# Mutating a minibinder against an ArsR family regulator

The site on this ArsR family transcriptional regulator from Euryarchaeota posed a problem of mixed chemistry. Positively charged arginines and lysines lay among tyrosines, valines and a methionine, so a binder had to accommodate both flexible, water-loving charges and nonpolar surface.

Target sequence: MKKETIDLFFSTKTLQIFLKMDEEDYVANIRHKVGCMYSYTTAKMRAFEKLGLVTSERKGRVVWYKLTDRGRVLREKLKDLVEG

Starting minibinder, 93 residues: SKKELVEKIFDKAPYGLIDAAEYMEENGFDVGDLEKVEEADSEEEMKEVAEKLVDVISKEVGISKELVKELFDAQEEGDDELFDELLEEVENQ

Backbone model:
């Protein structure tokens, strides 16, 4: 796992954002699931996109995010670590 | 128009506060140091940036801070119907 990916997921909120998002989801929904700020969630979703873990598509006023294959694989590994 | 300008600003905000701020600067708004907006990482830092952008939008567009905050709240709740209603109110102020 690359250092940049490790540094990003050291935050409990960041980890929860990634683990709790649906396969396809949007920031307003995700932030309610996690209980964090909209802007914070947006910033983390953009960081996931830069790492190739999600892709984005604008649908009207809303930006939707979808897990990539790489994102799905990482999420399963992170779930194994957390749940143990 | 006020409505169109506000709508475009809030079209950028789902990509991040920096994207909204960059658009505002392109339209002649004084949003301050864009590097500080981009570097905000904690929830507290982002709250400070968001509050500054509320002030700038209110001042430069000529609408109340209350209306700007309500637009942000509606977007952040995903309430598109309320957001559209508030957007129409921009023209009334």
């Amino acid at each position: 796992m690359k250092k940049e990916t490790i540094d990003l997921f050291f935050s409990t909120k960041t980890l929860q954002i990634f683990l709790k998002m649906d396969e396809e989801d949007y920031v307003a929904n995700i932030r309610h699931k996690v209980g964090c700020m909209y802007s914070y969630t947006t910033a983390k979703m953009r960081a996931f996109e830069k790492l190739g873990l999600v892709t984005s598509e604008r649908k009207g006023r809303v930006v939707w995010y979808k897990l990539t294959d790489r994102g799905r694989v990482l999420r399963e590994k992170l779930k194994d670590l957390v749940e143990g | 128009s006020k409505k169109e300008l506000v709508e475009k600003i809030f079209d950028k905000a789902p990509y991040g506060l920096i994207d909204a701020a960059e658009y505002m600067e392109e339209n002649g708004f004084d949003v301050g140091d864009l590097e500080k907006v981009e570097e905000a990482d904690s929830e507290e830092e982002m709250k400070e940036v968001a509050e500054k952008l509320v002030d700038v939008i209110s001042k430069e567009v000529g609408i109340s801070k209350e209306l700007v905050k309500e637009l942000f709240d509606a977007q952040e709740e995903g309430d598109d119907e309320l957001f559209d209603e508030l957007l129409e109110e921009v023209e009334n102020q």

All structures and binding effects described here were computed, not measured.

In the starting model, binder helix 1 lay against target Arg46, Arg58, Arg61 and Val63, while helix 2 reached Ser39 and Arg46. Helix 3 covered the target around Met37 and Tyr40, helix 4 met Arg31, His32 and Tyr38, and helix 5 faced Arg61. Each step made one mutation in the baseline, the best design up to that point.

## Step 1: Glu77Ile

Binder Glu77, in helix 4, formed a salt bridge with target Arg31 and a hydrogen bond to His32. The short version for Glu77Ile was a prediction of worse binding, and the baseline was kept.

The variant could not be placed reliably on the target, so its contacts were unknown. Isoleucine has neither a charge nor a side-chain hydrogen-bond acceptor, and probably gave up both interactions.

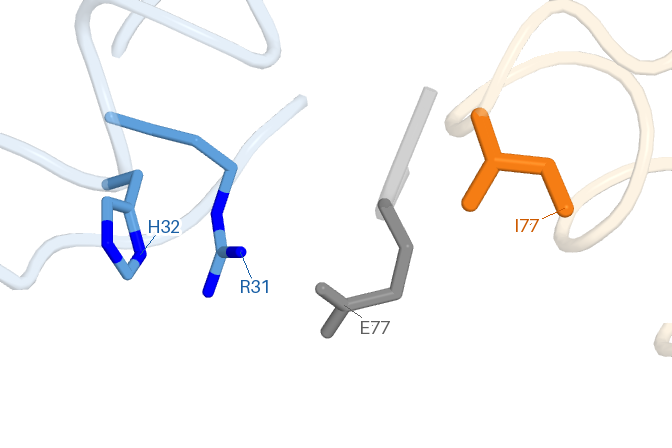
Glu77Ile beside target Arg31 and His32, with the old side chain in gray, the new one in orange and target residues in blue. The close-ups each come from a single predicted structure, whose polar contacts are dashed; only those that persist from model to model count as bonds in the text.

## Step 2: Lys36Glu

Binder Lys36 sat in a loop and had no lasting contact with the target. In silico, Lys36Glu raised the expected affinity, and the variant became the baseline.

Glu36 had no stable partner either. Elsewhere, binder Tyr15 gained packing against target Arg58, Glu43 a salt bridge with target Lys13, and Gln75 a hydrogen bond to target Tyr38. Binder Asp11 and Pro14 lost their packing against target Arg58 and Val63, respectively. A more negative binder may have suited this basic site, but no direct contact explained the gain.

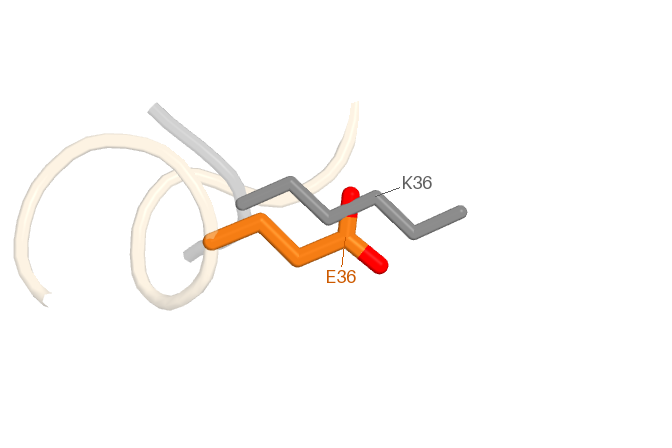
Lys36Glu, with no target residue close enough to be drawn.

## Step 3: Glu77Phe

This mutation put an aromatic ring in place of the binder carboxylate that engaged target Arg31 and His32. Following Glu77Phe, predicted binding was greatly reduced, and the mutation was dropped.

No dependable model of the complex emerged. A ring can stack against arginine or histidine, but here that apparently could not replace the salt bridge and hydrogen bond.

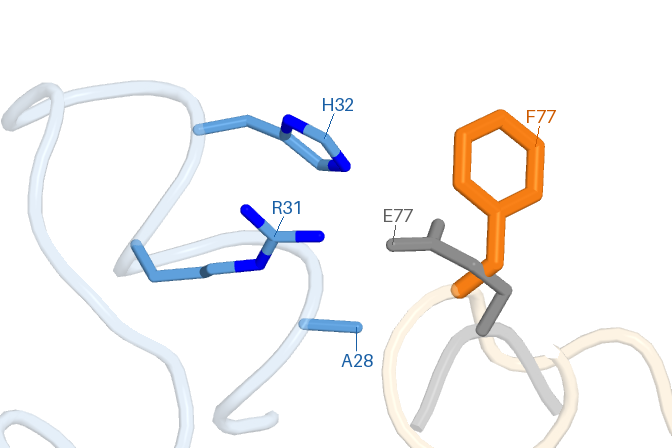
Glu77Phe with target Ala28, Arg31 and His32.

## Step 4: Tyr15Arg

Binder Tyr15, in helix 1, rested against target Arg46, Arg58 and Val63 and made a backbone hydrogen bond to Arg46. As for Tyr15Arg, it hurt modelled binding, so tyrosine stayed.

Arg15 kept the backbone bond and the Val63 contact and added a hydrogen bond to target Ser56. Packing against both arginines disappeared, as did the bond from binder Gln75 to target Tyr38. A positive side chain was probably a poor substitute for a ring between like charges.

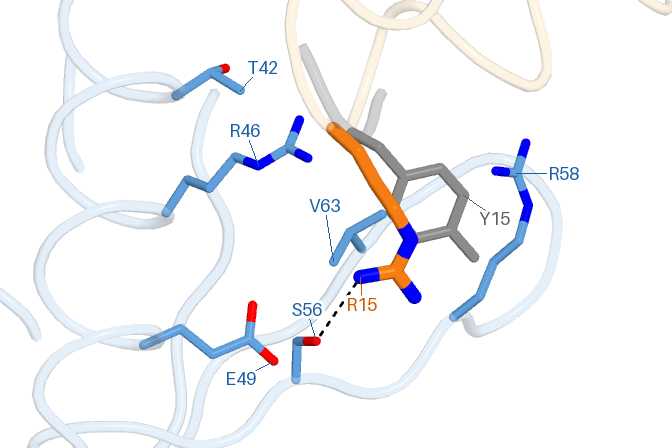
Tyr15Arg among target Thr42, Arg46, Glu49, Ser56, Arg58 and Val63.

## Step 5: Phe83Ser

Binder Phe83, in helix 5, lay against Arg61 in a target loop. The Phe83Ser variant was set against the baseline, and its predicted binding was far inferior. It was discarded.

Its position on the target was uncertain. Small, polar serine presumably removed the broad surface that had supported the arginine.

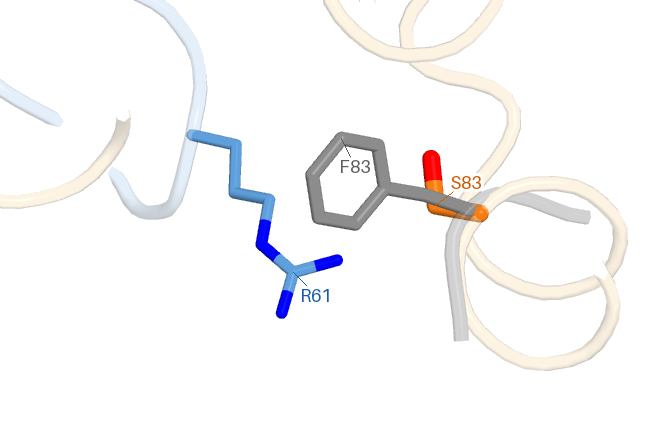
Phe83Ser near target Arg61, with the variant laid onto the earlier design's pose.

## Step 6: Phe83Ile

Here the binder ring next to target Arg61 became a branched aliphatic group. Against the baseline, Phe83Ile was predicted to give a poorer binder, and it was not kept.

The bound arrangement was again unresolved. Nonpolar character alone seemed insufficient, which suggested a role for the ring's size or flat face.

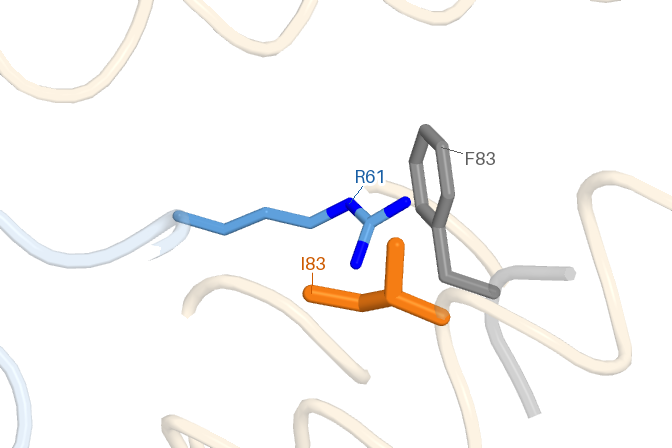
Phe83Ile beside target Arg61.

## Step 7: Phe83Leu

Leucine, which generally suits helices better than isoleucine, replaced the same binder ring beside target Arg61. In short, Phe83Leu was expected to bind far worse, and Phe83 remained.

There was no trustworthy placement from which to read contacts. Helix preference was unlikely to be the issue, since leucine fared badly too. What serine, isoleucine and leucine all lacked was an aromatic face.

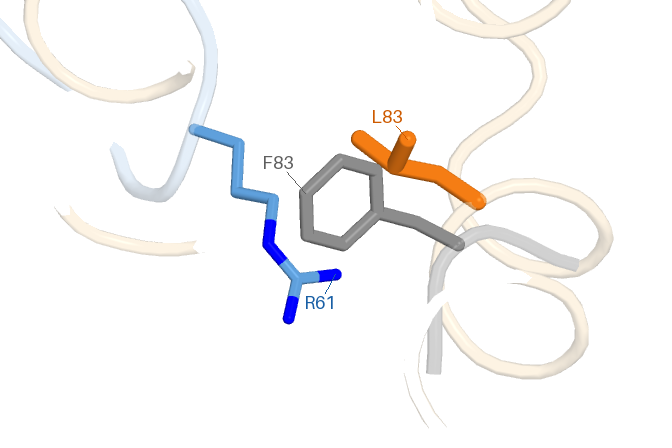
Phe83Leu beside target Arg61.

## Step 8: Glu77Ala

Alanine trimmed the binder's partner for target Arg31 and His32 down to a methyl group. In silico, Glu77Ala sharply lowered the predicted affinity, leaving the baseline as it was.

The model did not settle on a binding geometry. Because alanine is unlikely to clash, the losses at this position pointed to the missing carboxylate more than to excess bulk.

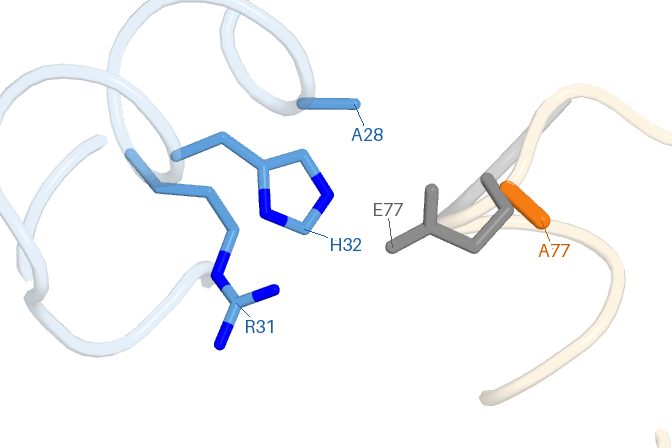
Glu77Ala with target Ala28, Arg31 and His32.

## Step 9: Asp11Asn

Binder Asp11, in helix 1, made a salt bridge and a backbone hydrogen bond with Arg58 on a target strand. Following Asp11Asn, computed binding was much weaker, and aspartate was retained.

The variant's contacts could not be assigned with confidence. Asparagine is close to aspartate in shape but neutral, so the charge was probably what mattered.

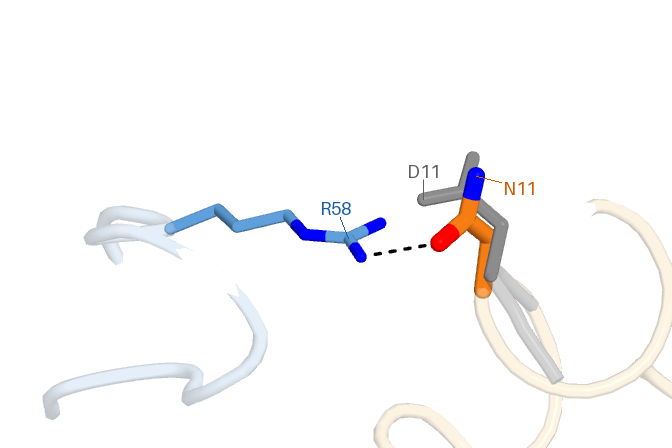
Asp11Asn beside target Arg58.

## Step 10: Asp80Lys

Binder Asp80, in helix 5, only grazed target Arg61. The charge reversal Asp80Lys badly hurt predicted binding and was rejected.

No reliable complex was obtained, and so faint a contact did not explain so large a loss. One possibility was that lysine turned a longer-range attraction to Arg61 into repulsion.

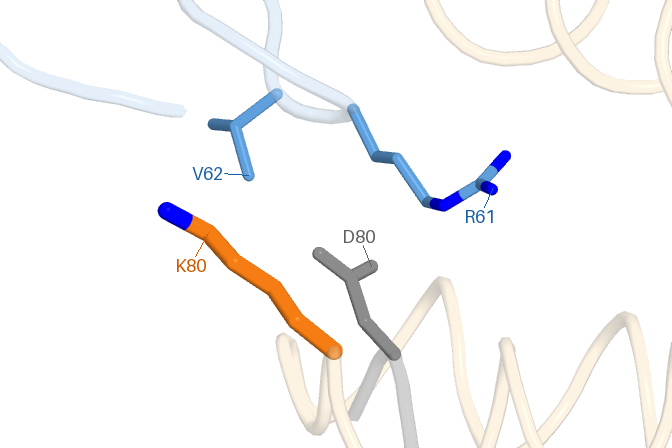
Asp80Lys near target Arg61 and Val62.

## Step 11: Glu76Phe

Binder Glu76, in helix 4, leaned against target Tyr38. When the Glu76Phe variant was compared with the baseline, its modelled binding was inferior, so it was set aside.

Phe76 still contacted Tyr38, and binder Glu43 gained packing against target Lys13. However, binder Glu7 lost its salt bridge with target Arg61, and binder Gln75 its hydrogen bond to Tyr38. Those polar losses may have outweighed anything the new ring offered.

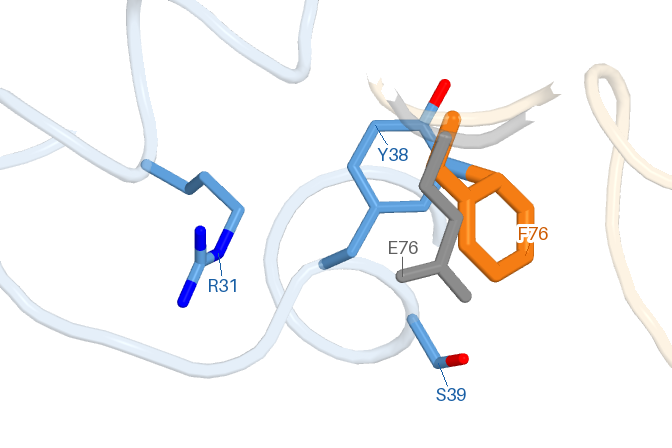
Glu76Phe with target Arg31, Tyr38 and Ser39.

## Step 12: Pro14Leu

Binder Pro14, in helix 1, made only glancing contact with target Tyr38, Thr42, Arg58, Arg61, Val63 and Tyr65. Against the baseline, Pro14Leu was predicted to give a better binder, and it was carried forward with Lys36Glu.

Leu14 nestled against target Arg58, Arg61 and Val63 and made a backbone hydrogen bond to Tyr38. Binder Glu7 gained packing against Arg61. Binder Asp11 gained a salt bridge with Arg61 and traded its backbone bond to Arg58 for packing, while binder Gln75 lost its bond to Tyr38. Leucine likely filled space that proline had left open, and it may also have relaxed the helix.

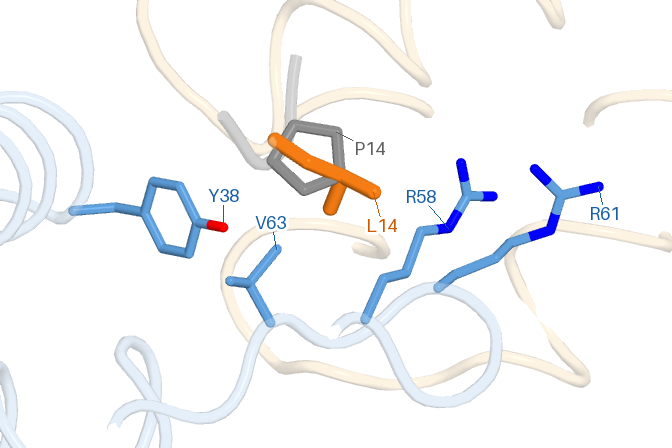
Pro14Leu among target Tyr38, Arg58, Arg61 and Val63.

## Step 13: Glu77His

Histidine, polar but usually neutral, replaced the binder glutamate paired with target Arg31 and His32. The short version for Glu77His was weaker expected binding, and the baseline stood.

His77 merely brushed target Ala28 and Arg31. Backbone hydrogen bonds from binder Leu14 to target Tyr38 and from binder Glu76 to target Arg31 were lost, although binder Met46 gained contact with target Met37. As with the other replacements here, the absent carboxylate was the likeliest cause.

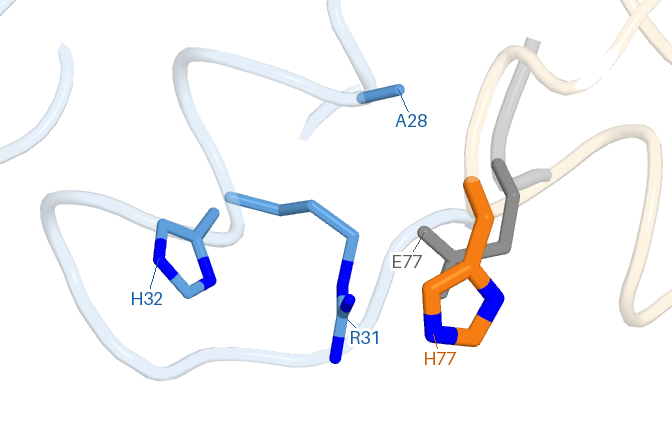
Glu77His with target Ala28, Arg31 and His32.

## Step 14: Met46Leu

Binder Met46, in helix 3, sat against target Ser39 and Tyr40. In silico, Met46Leu left the predicted affinity about the same, and methionine was kept.

Leu46 held on to Tyr40 but not Ser39. Nonpolar contact with the tyrosine may have been most of what this position needed.

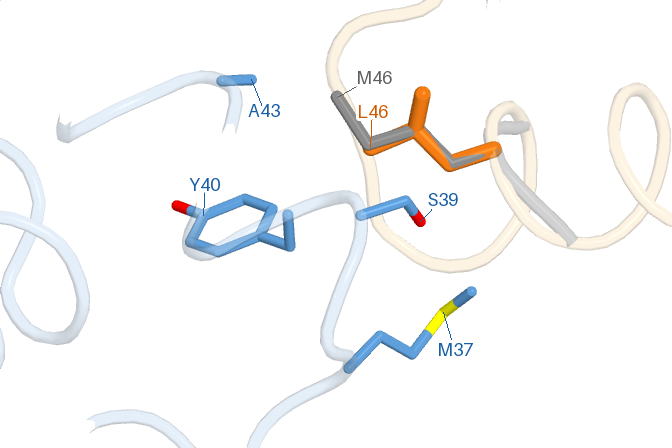
Met46Leu with target Met37, Ser39, Tyr40 and Ala43.

## Step 15: Phe83Leu

This mutation was repeated on the baseline containing Leu14, where binder Phe83 still lay against target Arg61. Following Phe83Leu, predicted binding was reduced, and the ring again stayed.

This time Leu83 could be seen contacting Arg61. However, binder Glu7 lost its packing and binder Asp11 its salt bridge with that arginine, and Leu14 lost its backbone bond to target Tyr38. The ring may have held Arg61 where its other partners could reach it.

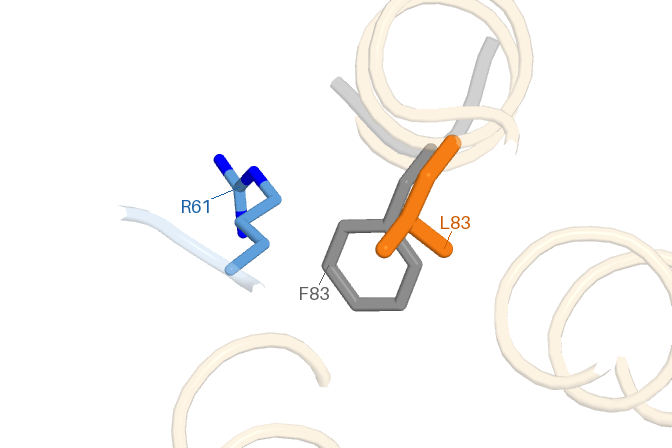
Phe83Leu next to target Arg61.

## Step 16: Tyr15His

Binder Tyr15 now touched target Arg58 and Val63 and retained its backbone hydrogen bond to Arg46. As for Tyr15His, the smaller ring hurt computed binding and was not adopted.

His15 kept only the backbone bond. Binder Leu14 lost contact with target Val63, and target Arg61 lost its packing with Glu7 and its salt bridge with Asp11. Since both histidine and arginine preserved the backbone bond, tyrosine's advantage probably lay in its large, neutral ring.

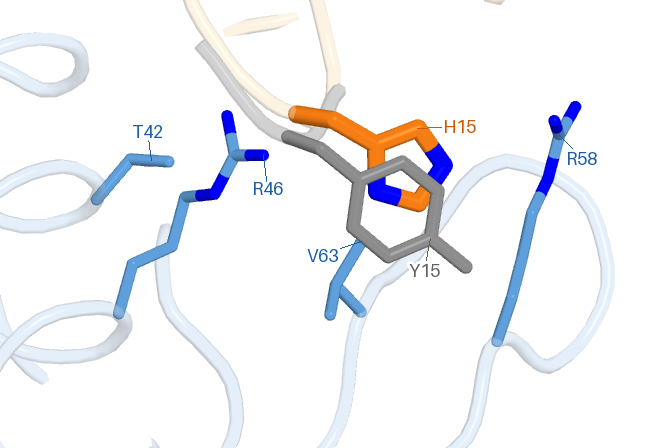
Tyr15His among target Thr42, Arg46, Arg58 and Val63.

## Step 17: Gly78Val

Binder Gly78, in the loop after helix 4, scarcely reached target Ala28 and Val62. Set against the baseline, the Gly78Val variant showed superior predicted binding and took its place.

Val78 packed against target Val62. This added nonpolar contact likely outweighed the losses elsewhere: Glu7's packing and Asp11's salt bridge with target Arg61, and Leu14's backbone bond to target Tyr38.

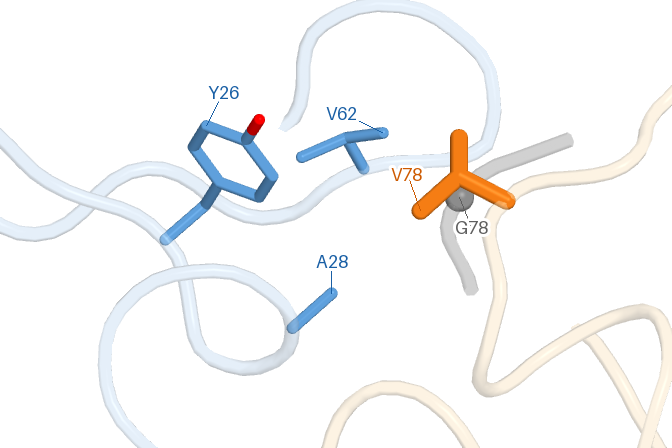
Gly78Val with target Tyr26, Ala28 and Val62.

## Step 18: Asp84Arg

Binder Asp84, in helix 5, formed a salt bridge with target Arg61. Against the baseline, Asp84Arg was predicted to leave binding essentially unchanged, and it was not carried forward.

Arg84 found no persistent partner, and binder Glu7 also lost its bridge to Arg61. Instead, that arginine gained a salt bridge with binder Asp11 and a hydrogen bond with binder Gln75. This exchange of partners may have absorbed the charge reversal.

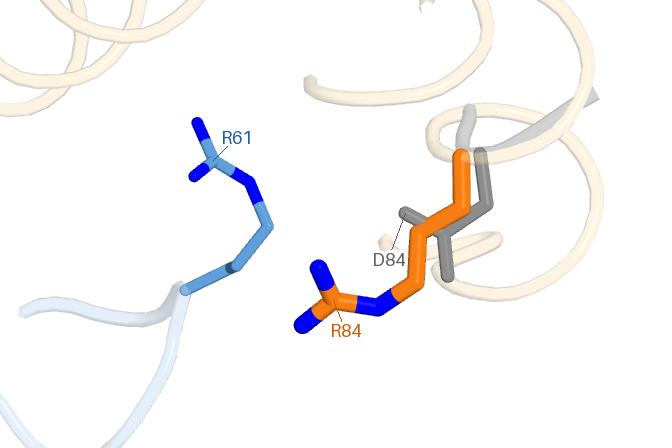
Asp84Arg near target Arg61.

## The resulting design

The best design overall came from step 17 and carried Pro14Leu, Lys36Glu and Gly78Val. It was predicted to bind far better than the starting design, and its interface was modelled with confidence.

Final sequence: SKKELVEKIFDKALYGLIDAAEYMEENGFDVGDLEEVEEADSEEEMKEVAEKLVDVISKEVGISKELVKELFDAQEEVDDELFDELLEEVENQ

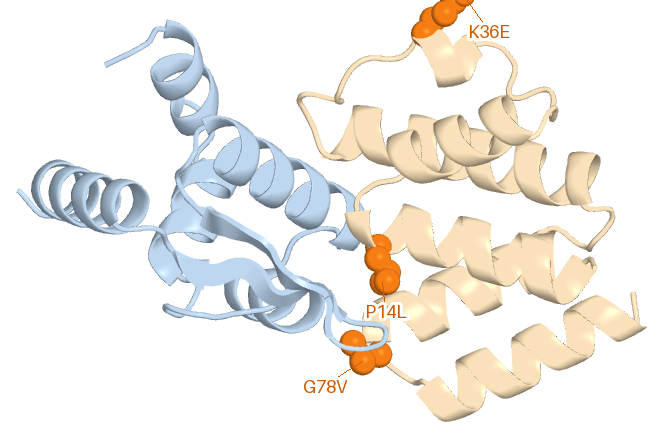
The whole final complex, with the target in pale blue, the binder in pale orange and the side chains that differ from the start as orange spheres.

## What this target wanted from a binder

The predictions favored well-placed carboxylates on the binder: Glu77 facing target Arg31 and His32, Asp11 facing Arg58, and Asp80 near Arg61. They also favored large aromatic rings beside target arginines, with Phe83 at Arg61 and Tyr15 near Arg46, Arg58 and Val63. Where contact had been marginal, aliphatic side chains helped, namely Leu14 against target Arg58 and Arg61 and Val78 against target Val62. Glutamate was preferred to lysine at binder position 36 despite making no steady contact.

Binder Met46 tolerated leucine, and Asp84 tolerated arginine, so not every modelled salt bridge was essential. Binder Glu7, Leu17, Asp19, Glu43 and Lys47 also contacted the target but were never mutated.

The predictions argued against removing the charge at binder positions 11 or 77, placing a positive charge at 15 or 80, shrinking or removing the rings at 15 and 83, and replacing Glu76 with phenylalanine.